Variants of a minibinder against a Telluribacter response regulator

The target was a response regulator from Telluribacter: MINQILYVDDDSTAQSLFNLVNKKAAFAKEVLFATSGQQVLDFYEQLLLKLPAISPLYPELLFIDLVMPIMDGWELLDTWVSKYLPAFPATQVIIISSSINPADRAKVAHYPCVLDFISKPATVPLLNEIRLKVQKS

The starting binder was: MIEKFAKLSLKQLRSKDEKETQKLYEEFAKEYLKLSGGSEKKVYEVFEKILKFLKKKPKLTKKEEQSIYYFVYAAALLAEEEKNQ

Structure prediction before any mutation:
Amino acid sequence: MINQILYVDDDSTAQSLFNLVNKKAAFAKEVLFATSGQQVLDFYEQLLLKLPAISPLYPELLFIDLVMPIMDGWELLDTWVSKYLPAFPATQVIIISSSINPADRAKVAHYPCVLDFISKPATVPLLNEIRLKVQKS
Amino acid sequence: MIEKFAKLSLKQLRSKDEKETQKLYEEFAKEYLKLSGGSEKKVYEVFEKILKFLKKKPKLTKKEEQSIYYFVYAAALLAEEEKNQ
Repeated sequence: MINQILYVDDDSTAQSLFNLVNKKAAFAKEVLFATSGQQVLDFYEQLLLKLPAISPLYPELLFIDLVMPIMDGWELLDTWVSKYLPAFPATQVIIISSSINPADRAKVAHYPCVLDFISKPATVPLLNEIRLKVQKS
Repeated sequence: MIEKFAKLSLKQLRSKDEKETQKLYEEFAKEYLKLSGGSEKKVYEVFEKILKFLKKKPKLTKKEEQSIYYFVYAAALLAEEEKNQ
């Protein structure tokens, strides 16, 4: 069972659904939710400020919704990779989107930290597949 | 009846309170169980019927339609859980 994940999605209904699916799949012990890319960056900045004096617990998985207002999922991913990935290398990214097109799937290949690209909504079978990939990594 | 599902779906779009949202899921799940027997296989069918009922009032954005779909699916998961108890 994964210890902690962070899920960013500006749609509270998508978050509520993910919470139910997570419990049903017994996927993660703790799910943290953010409604904007900035909230994710703020979360990791607070963790960064604790280093090196405290080695904080941090998310094993970061789920990023692609379509969000102000800062979309790609902008978030680029900033997060640049600023926070070096300090938190165990975090792996799952990109989640309401539609999957070939351009977005091809773009994911440029990000080694992205473990998977899945369609919304996340389902119990999809989370089970992701669990296997996390174990293999 | 689809009218009740549509009213609950619209109410959910406007809800900002976690307790109110949870009550809406529970109420929808009860009605979903009556209509579909709690089957996840009917989620898309119910969603499409809701949209057909609502099509002109109110006009929904694509994002709002997706949120209704997630609401129906979450309610179906709750209904299936309750049926198996």

All structures and mutation effects described here were computed, and none was measured in an experiment.

The first design made three changes to the binder: p.Glu40Leu in helix 3, and p.Ser67Gly and p.Glu80Ser in helix 4. The starting binder could not be placed reliably on the target, so the old residues had no known partners. The predicted outcome for binding was a decline. The variant's placement was also uncertain, and the start remained the working design.

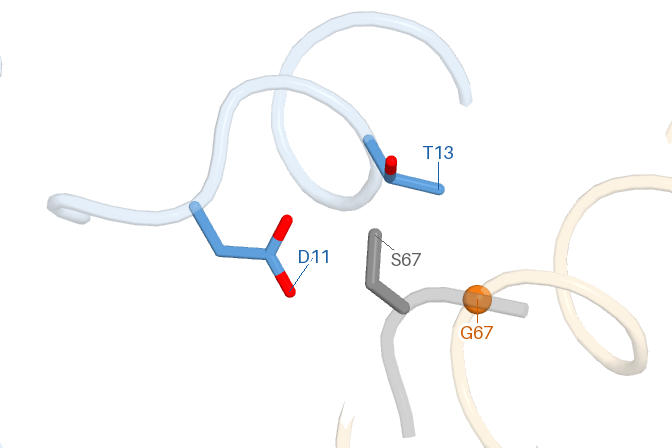
Binder mutation p.Ser67Gly, with the old side chain in gray, the new residue in orange, and target Asp11 and Thr13 in blue. Here and below, any dashes link polar atoms that lie close in one sampled model; the text goes by what most predictions agree on, which may be fewer bonds.

Following p.Leu77Lys, at a helix 4 position with no established contacts, the target was expected to be bound less well. A hydrophobic side chain had become charged, but there was no dependable pose to show why that mattered.

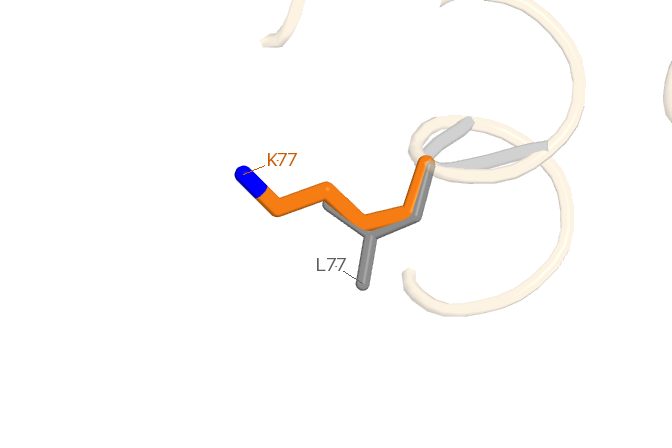
Binder p.Leu77Lys, with the old binder laid onto the new pose and no target residue near enough to draw.

The p.Lys63Phe variant replaced a helix 4 lysine, whose partners were likewise unknown, with an aromatic residue. It was predicted to leave the binder less able to bind, and the complex stayed too uncertain to interpret.

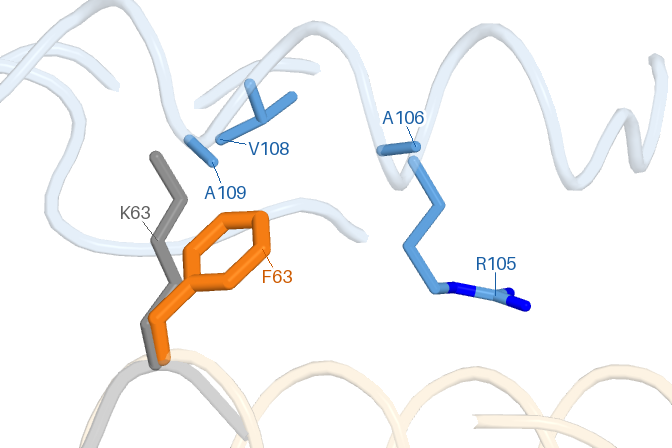
Binder p.Lys63Phe with target Arg105, Ala106, Val108 and Ala109, the old binder laid onto the new pose.

Modeled next were p.Tyr69His, p.Tyr70Trp and p.Tyr73Gln, replacing three helix 4 tyrosines with no assigned contacts. Together they appeared to impair binding. No clear pose emerged, and their effects could not be separated.

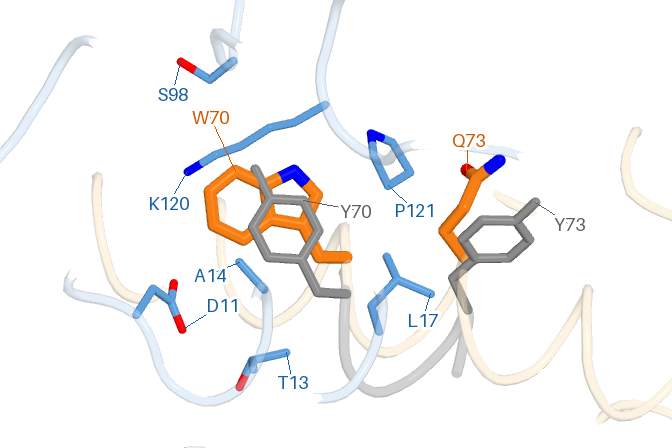
Binder p.Tyr70Trp and p.Tyr73Gln, with target residues including Thr13, Leu17 and Pro121.

The mutation p.Ala74Tyr put a large ring at another helix 4 position without known partners. The prediction flagged a possible affinity loss. The binder still lacked a settled position, and the starting sequence was kept.

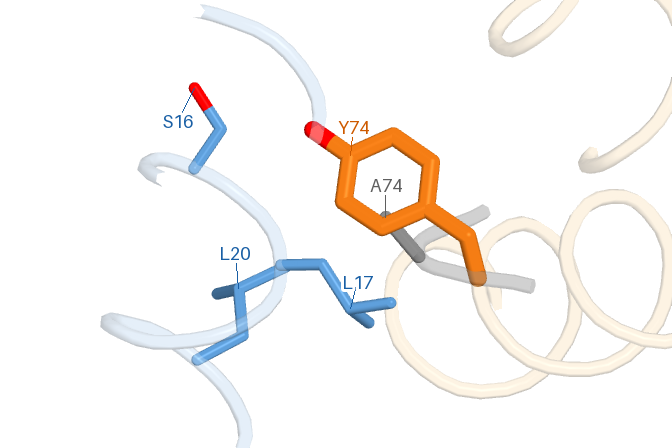
Binder p.Ala74Tyr with target Ser16, Leu17 and Leu20.

A hydroxyl was added to helix 4 by p.Phe71Tyr, where the phenylalanine's contacts were undetermined. The computed outcome for binding was an improvement. The binder now took a credible pose, with its Tyr71 resting against target Thr13. A more polar ring may have suited that small polar neighbor in this arrangement, although no hydrogen bond was seen. This became the working design.

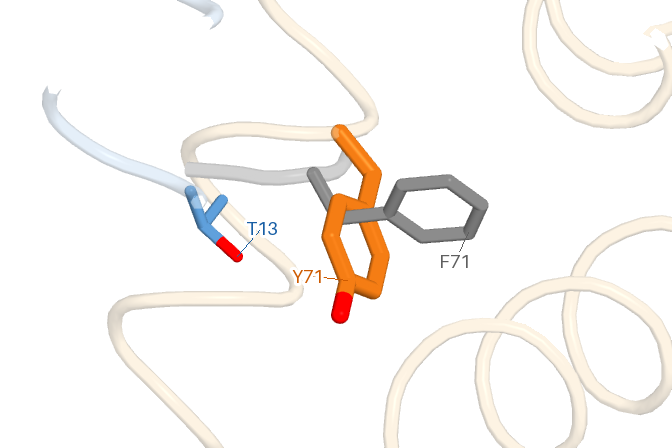
Binder p.Phe71Tyr with target Thr13.

Binder Ala74 only grazed Leu17 and Leu20 on a target helix. Following p.Ala74Leu, binding was predicted to be worse than for the working design. The leucine lay against target Ser16 and Leu20, and binder Glu40 gained a salt bridge to target Lys24. Binder Tyr73 met target Pro121 but lost its hydrogen bond to the backbone of target Val124. The added bulk may have nudged helix 4 out of place.

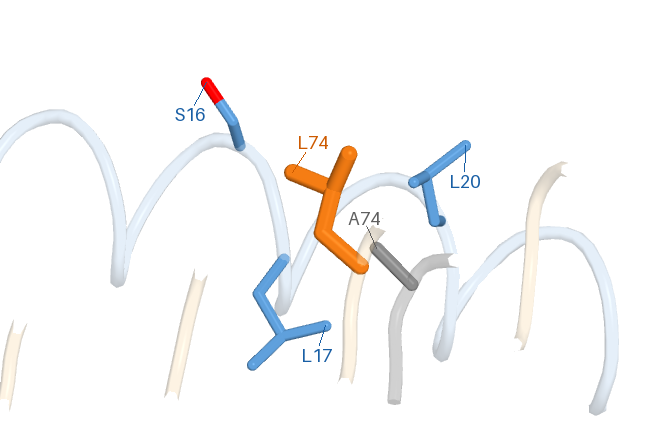
Binder p.Ala74Leu with target Ser16, Leu17 and Leu20.

The p.Tyr25Leu variant altered a helix 2 residue that brushed target Thr13 and Ser16. It was predicted to leave the binder far less able to bind, and the pose became unreliable again. Such light contacts did not explain so large an effect, though the tyrosine may have supported this particular arrangement indirectly.

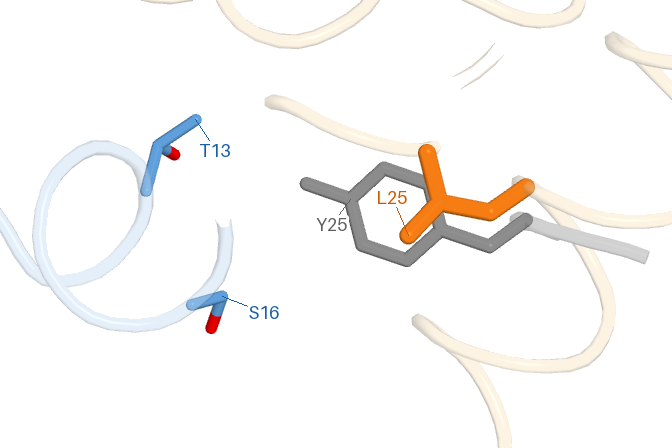
Binder p.Tyr25Leu with target Thr13 and Ser16.

Binder Tyr73 reached from helix 4 to target Leu17, Val21 and Thr123, and hydrogen-bonded to the backbone of target Val124. When p.Tyr73Val was modeled, it appeared to impair binding. Valine kept only the Leu17 contact, and binder Leu77 came away from target Leu20. The shorter side chain probably could not span this patch, and it had no hydroxyl to offer.

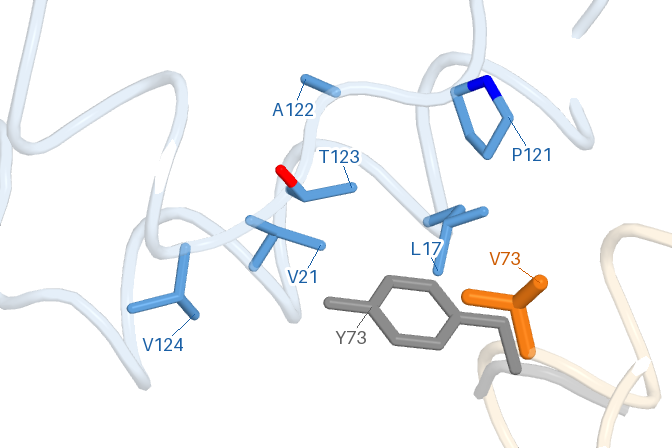
Binder p.Tyr73Val with target Leu17, Val21 and Pro121 through Val124.

The mutation p.Ser15Thr added a methyl group to a binder loop residue with no lasting target contact. The prediction flagged a possible affinity gain. Threonine made no consistent contact either, so the interface offered no explanation. The working design now carried both Thr15 and Tyr71.

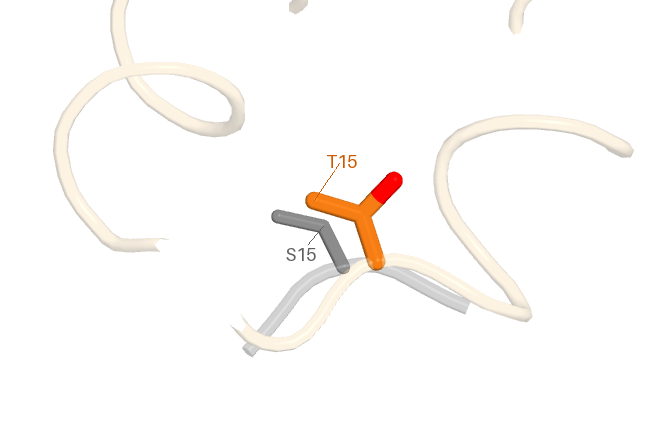
Binder p.Ser15Thr, with no target residue near enough to draw.

The binder was then changed by p.Tyr71Phe, removing the hydroxyl from the ring that rested on target Thr13. The predicted outcome was a large decline in binding. Phenylalanine only skimmed Thr13, and binder Tyr73 lost its bond to target Val124. New contacts from binder Glu40, Ser67 and Tyr73 to target Lys24, Thr13 and Pro121, respectively, did not compensate. In this setting, tyrosine seemed to seat the helix better.

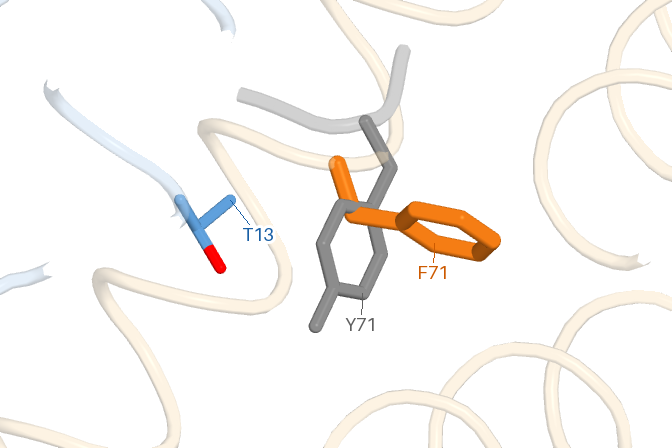
Binder p.Tyr71Phe with target Thr13.

Another design combined p.Tyr25Leu, p.Gln66His and p.Ala74Met. The old residues touched the target lightly: binder Tyr25 at Thr13, Gln66 of helix 4 at Ser98, and Ala74 at Leu17 and Leu20. Following these mutations, far weaker binding was expected. Binder Leu25 found no stable partner, His66 still grazed target Ser98, and Met74 pressed on target Ser16, Leu17 and Leu20. Binder Tyr73 and Leu77 lost their holds on target Val124 and Val21, respectively. Crowding at position 74 was plausible again, but was not isolated.

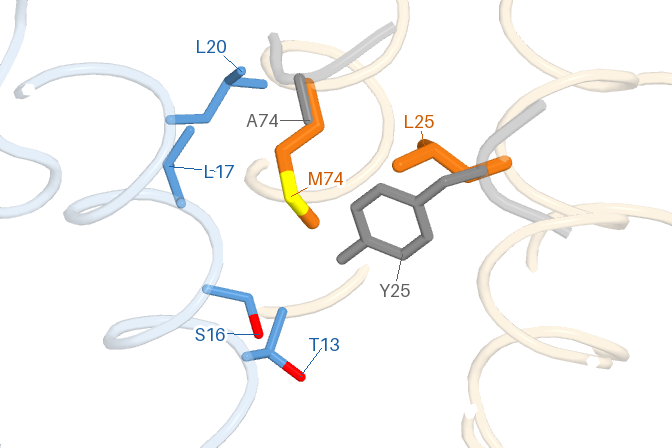
Binder p.Ala74Met and p.Tyr25Leu with target Thr13, Ser16, Leu17 and Leu20.

The next variant combined p.Tyr25Leu, p.Tyr70Asp and p.Tyr71Phe. Binder Tyr25 had brushed target Thr13, Tyr71 had rested on it, and Tyr70 had covered target Thr13, Ala14, Leu17 and Pro121. This variant was predicted to leave the binder far better able to bind, and it became the working design.

The pose shifted. Binder Leu25 lightly met target Ser16 and Leu20, Phe71 lay against target Thr13, and Asp70 contacted target Leu17 while sitting near the like charge of target Asp11. Binder Gln12 gained a hydrogen bond to target Thr13, and binder Thr21 and the Thr15 backbone both bonded to target Ser12. In exchange, binder Tyr73, Leu77 and Leu78 gave up contacts with target Val124, Val21 and Leu20, respectively. Two of these mutations had each fared badly alone, so the benefit probably came from the combination allowing a different fit. Asp70 was never tried by itself.

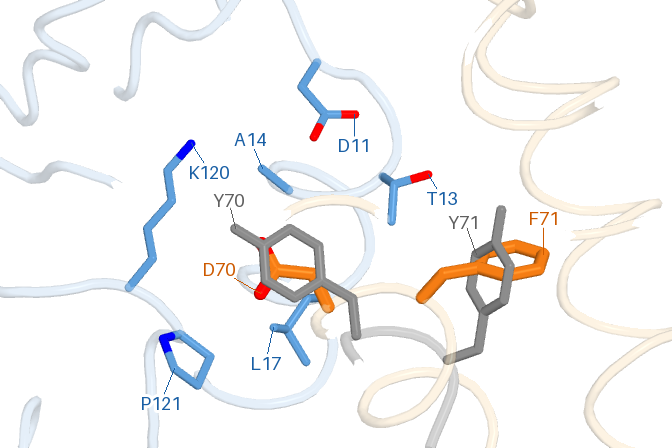
Binder p.Tyr70Asp and p.Tyr71Phe, with target residues including Asp11, Thr13 and Leu17.

Modeled together next were p.Lys16Asn, p.Ser67Lys and p.Glu81Asp. Binder loop residue Lys16 had grazed target Ser12, while on helix 4, Ser67 had hydrogen-bonded to target Asp11 and Glu81 had skimmed target Leu20 and Lys23. Predicted binding was greatly impaired. Binder Asn16 bonded to target Asp10 and Ser12, Lys67 formed a salt bridge with target Asp11, and Asp81 had no steady partner. However, binder Lys63 lost its salt bridges to target Asp9 and Asp65, and binder Thr15 its bond to Ser12. Those losses may have outweighed the new polar contacts.

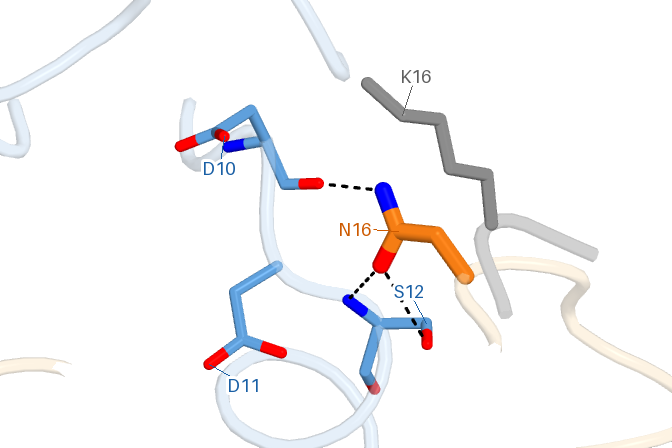
Binder p.Lys16Asn with target Asp10, Asp11 and Ser12.

The mutations p.Thr21Lys, p.Glu40Ser and p.Asp70Tyr replaced a helix 2 threonine bonded to target Ser12, a glutamate paired with target Lys24, and the aspartate beside target Leu17. The prediction flagged a possible large affinity loss. Binder Lys21 kept a bond to Ser12, Ser40 lost touch, Ser67 bonded to target Thr13, and Tyr70 spread over target Thr13, Ala14, Leu17, Lys120 and Pro121. Yet the same binder Lys63 bridges and Thr15 bond disappeared, suggesting that broader packing could not replace them.

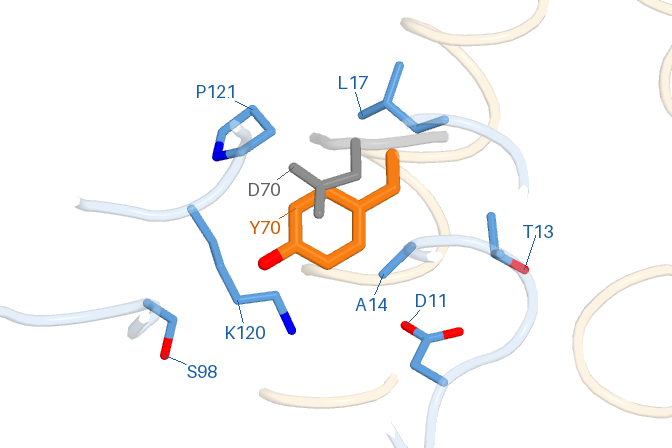
Binder p.Asp70Tyr, with target residues including Thr13, Leu17, Lys120 and Pro121.

A single change, p.Leu25Gln, was made where the binder lightly met target Ser16 and Leu20. The computed outcome was a steep decline in binding. Glutamine made no lasting contact, and binder Glu40 lost its bridge to target Lys24. Binder Leu77 moved from target Leu20 to Lys24, with binder Leu78 taking its place. A polar amide probably suited this partly hydrophobic spot less well than leucine.

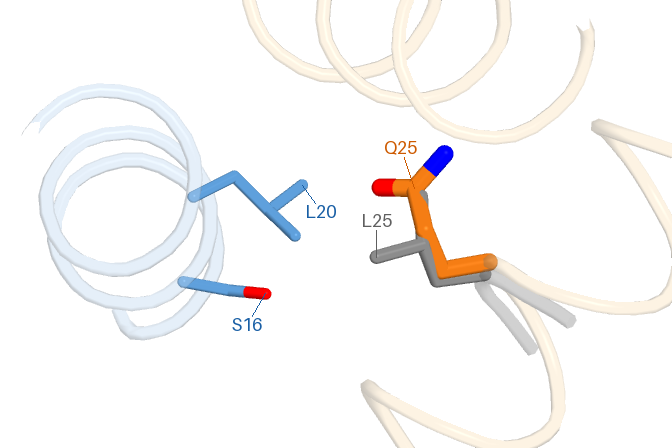
Binder p.Leu25Gln with target Ser16 and Leu20.

Binder Gln66 lay against target Ser98 and Lys120, Asp70 against target Leu17, and Phe71 against target Thr13. Following p.Gln66Arg, p.Asp70Tyr and p.Phe71Tyr, the target was expected to be bound much less well. Binder Arg66 only brushed Ser98, Tyr70 regained its broad footprint, and Tyr71 stayed on Thr13. Binder Thr15 and Thr21 both let go of target Ser12. The large ring at position 70 may have opposed the shifted pose, but the other mutations could have contributed.

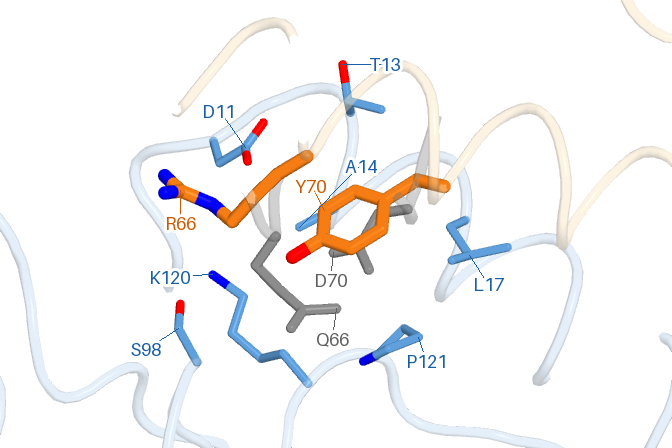
Binder p.Asp70Tyr and p.Gln66Arg, with target residues including Leu17, Ser98 and Lys120.

The p.Gln66Glu variant put a negative charge on the binder residue lying against target Ser98 and Lys120. It was predicted to leave the binder far less able to bind. Glutamate hydrogen-bonded to Ser98 but no longer contacted Lys120, despite their opposite charges, and binder Thr15 lost its bond to target Ser12. Another acid may have been unwelcome on a target surface rich in aspartates.

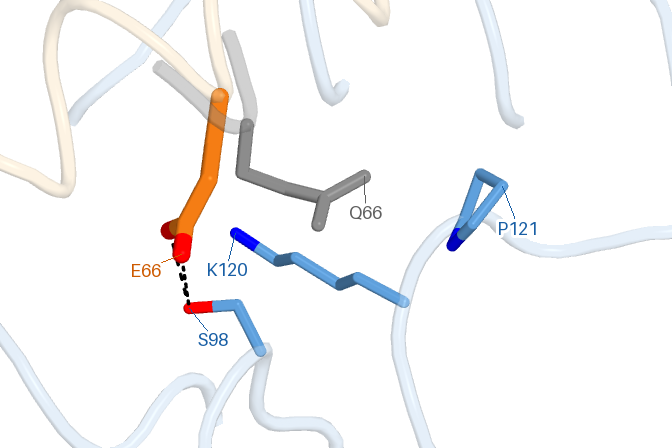
Binder p.Gln66Glu with target Ser98, Lys120 and Pro121.

The best design overall came from combining p.Tyr25Leu, p.Tyr70Asp and p.Tyr71Phe, and its predicted binding was far better than the start's. With position 71 back to phenylalanine, it differed from the start only by p.Ser15Thr, p.Tyr25Leu and p.Tyr70Asp.

Its sequence was: MIEKFAKLSLKQLRTKDEKETQKLLEEFAKEYLKLSGGSEKKVYEVFEKILKFLKKKPKLTKKEEQSIYDFVYAAALLAEEEKNQ

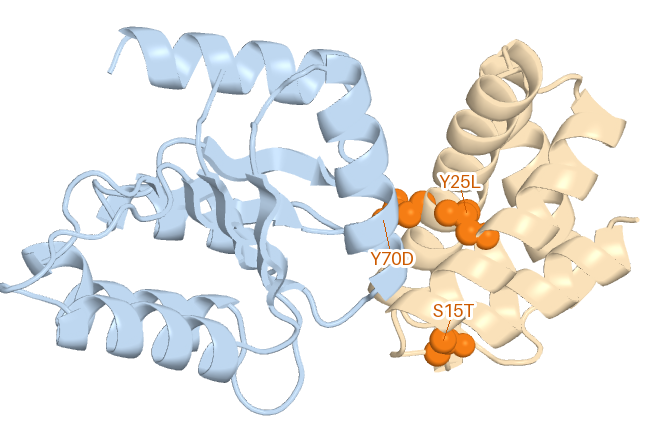
The whole final complex, with the target in pale blue, the binder in pale orange, and side chains that differ from the start as orange spheres.

The predictions favored a binder that laid helix 4 across both charged and hydrophobic parts of the target. At one end, binder Lys63 paired with target Asp9, Asp10 and Asp65, small polar Ser67 bonded to target Asp11, and neutral Gln66 lay on target Ser98 and Lys120. Further along, the binder's aromatic Tyr69, Phe71 and Tyr73, small Ala74 and hydrophobic Leu77 covered target Thr13, Leu17, Leu20, Pro121 and Thr123. Acidic binder residues 40 and 80 paired with target Lys24, while binder Gln12, Thr21 and the Thr15 backbone hydrogen-bonded to target Thr13 or Ser12.

Within the binder, the predictions favored Leu25, Asp70 and Phe71 as a set. They argued against bulk at position 74, a short side chain at 73, an acid at 66 and a polar amide at 25. Extra local contacts did not pay off when they came with the loss of the Lys63 salt bridges or the hydrogen bonds to target Ser12.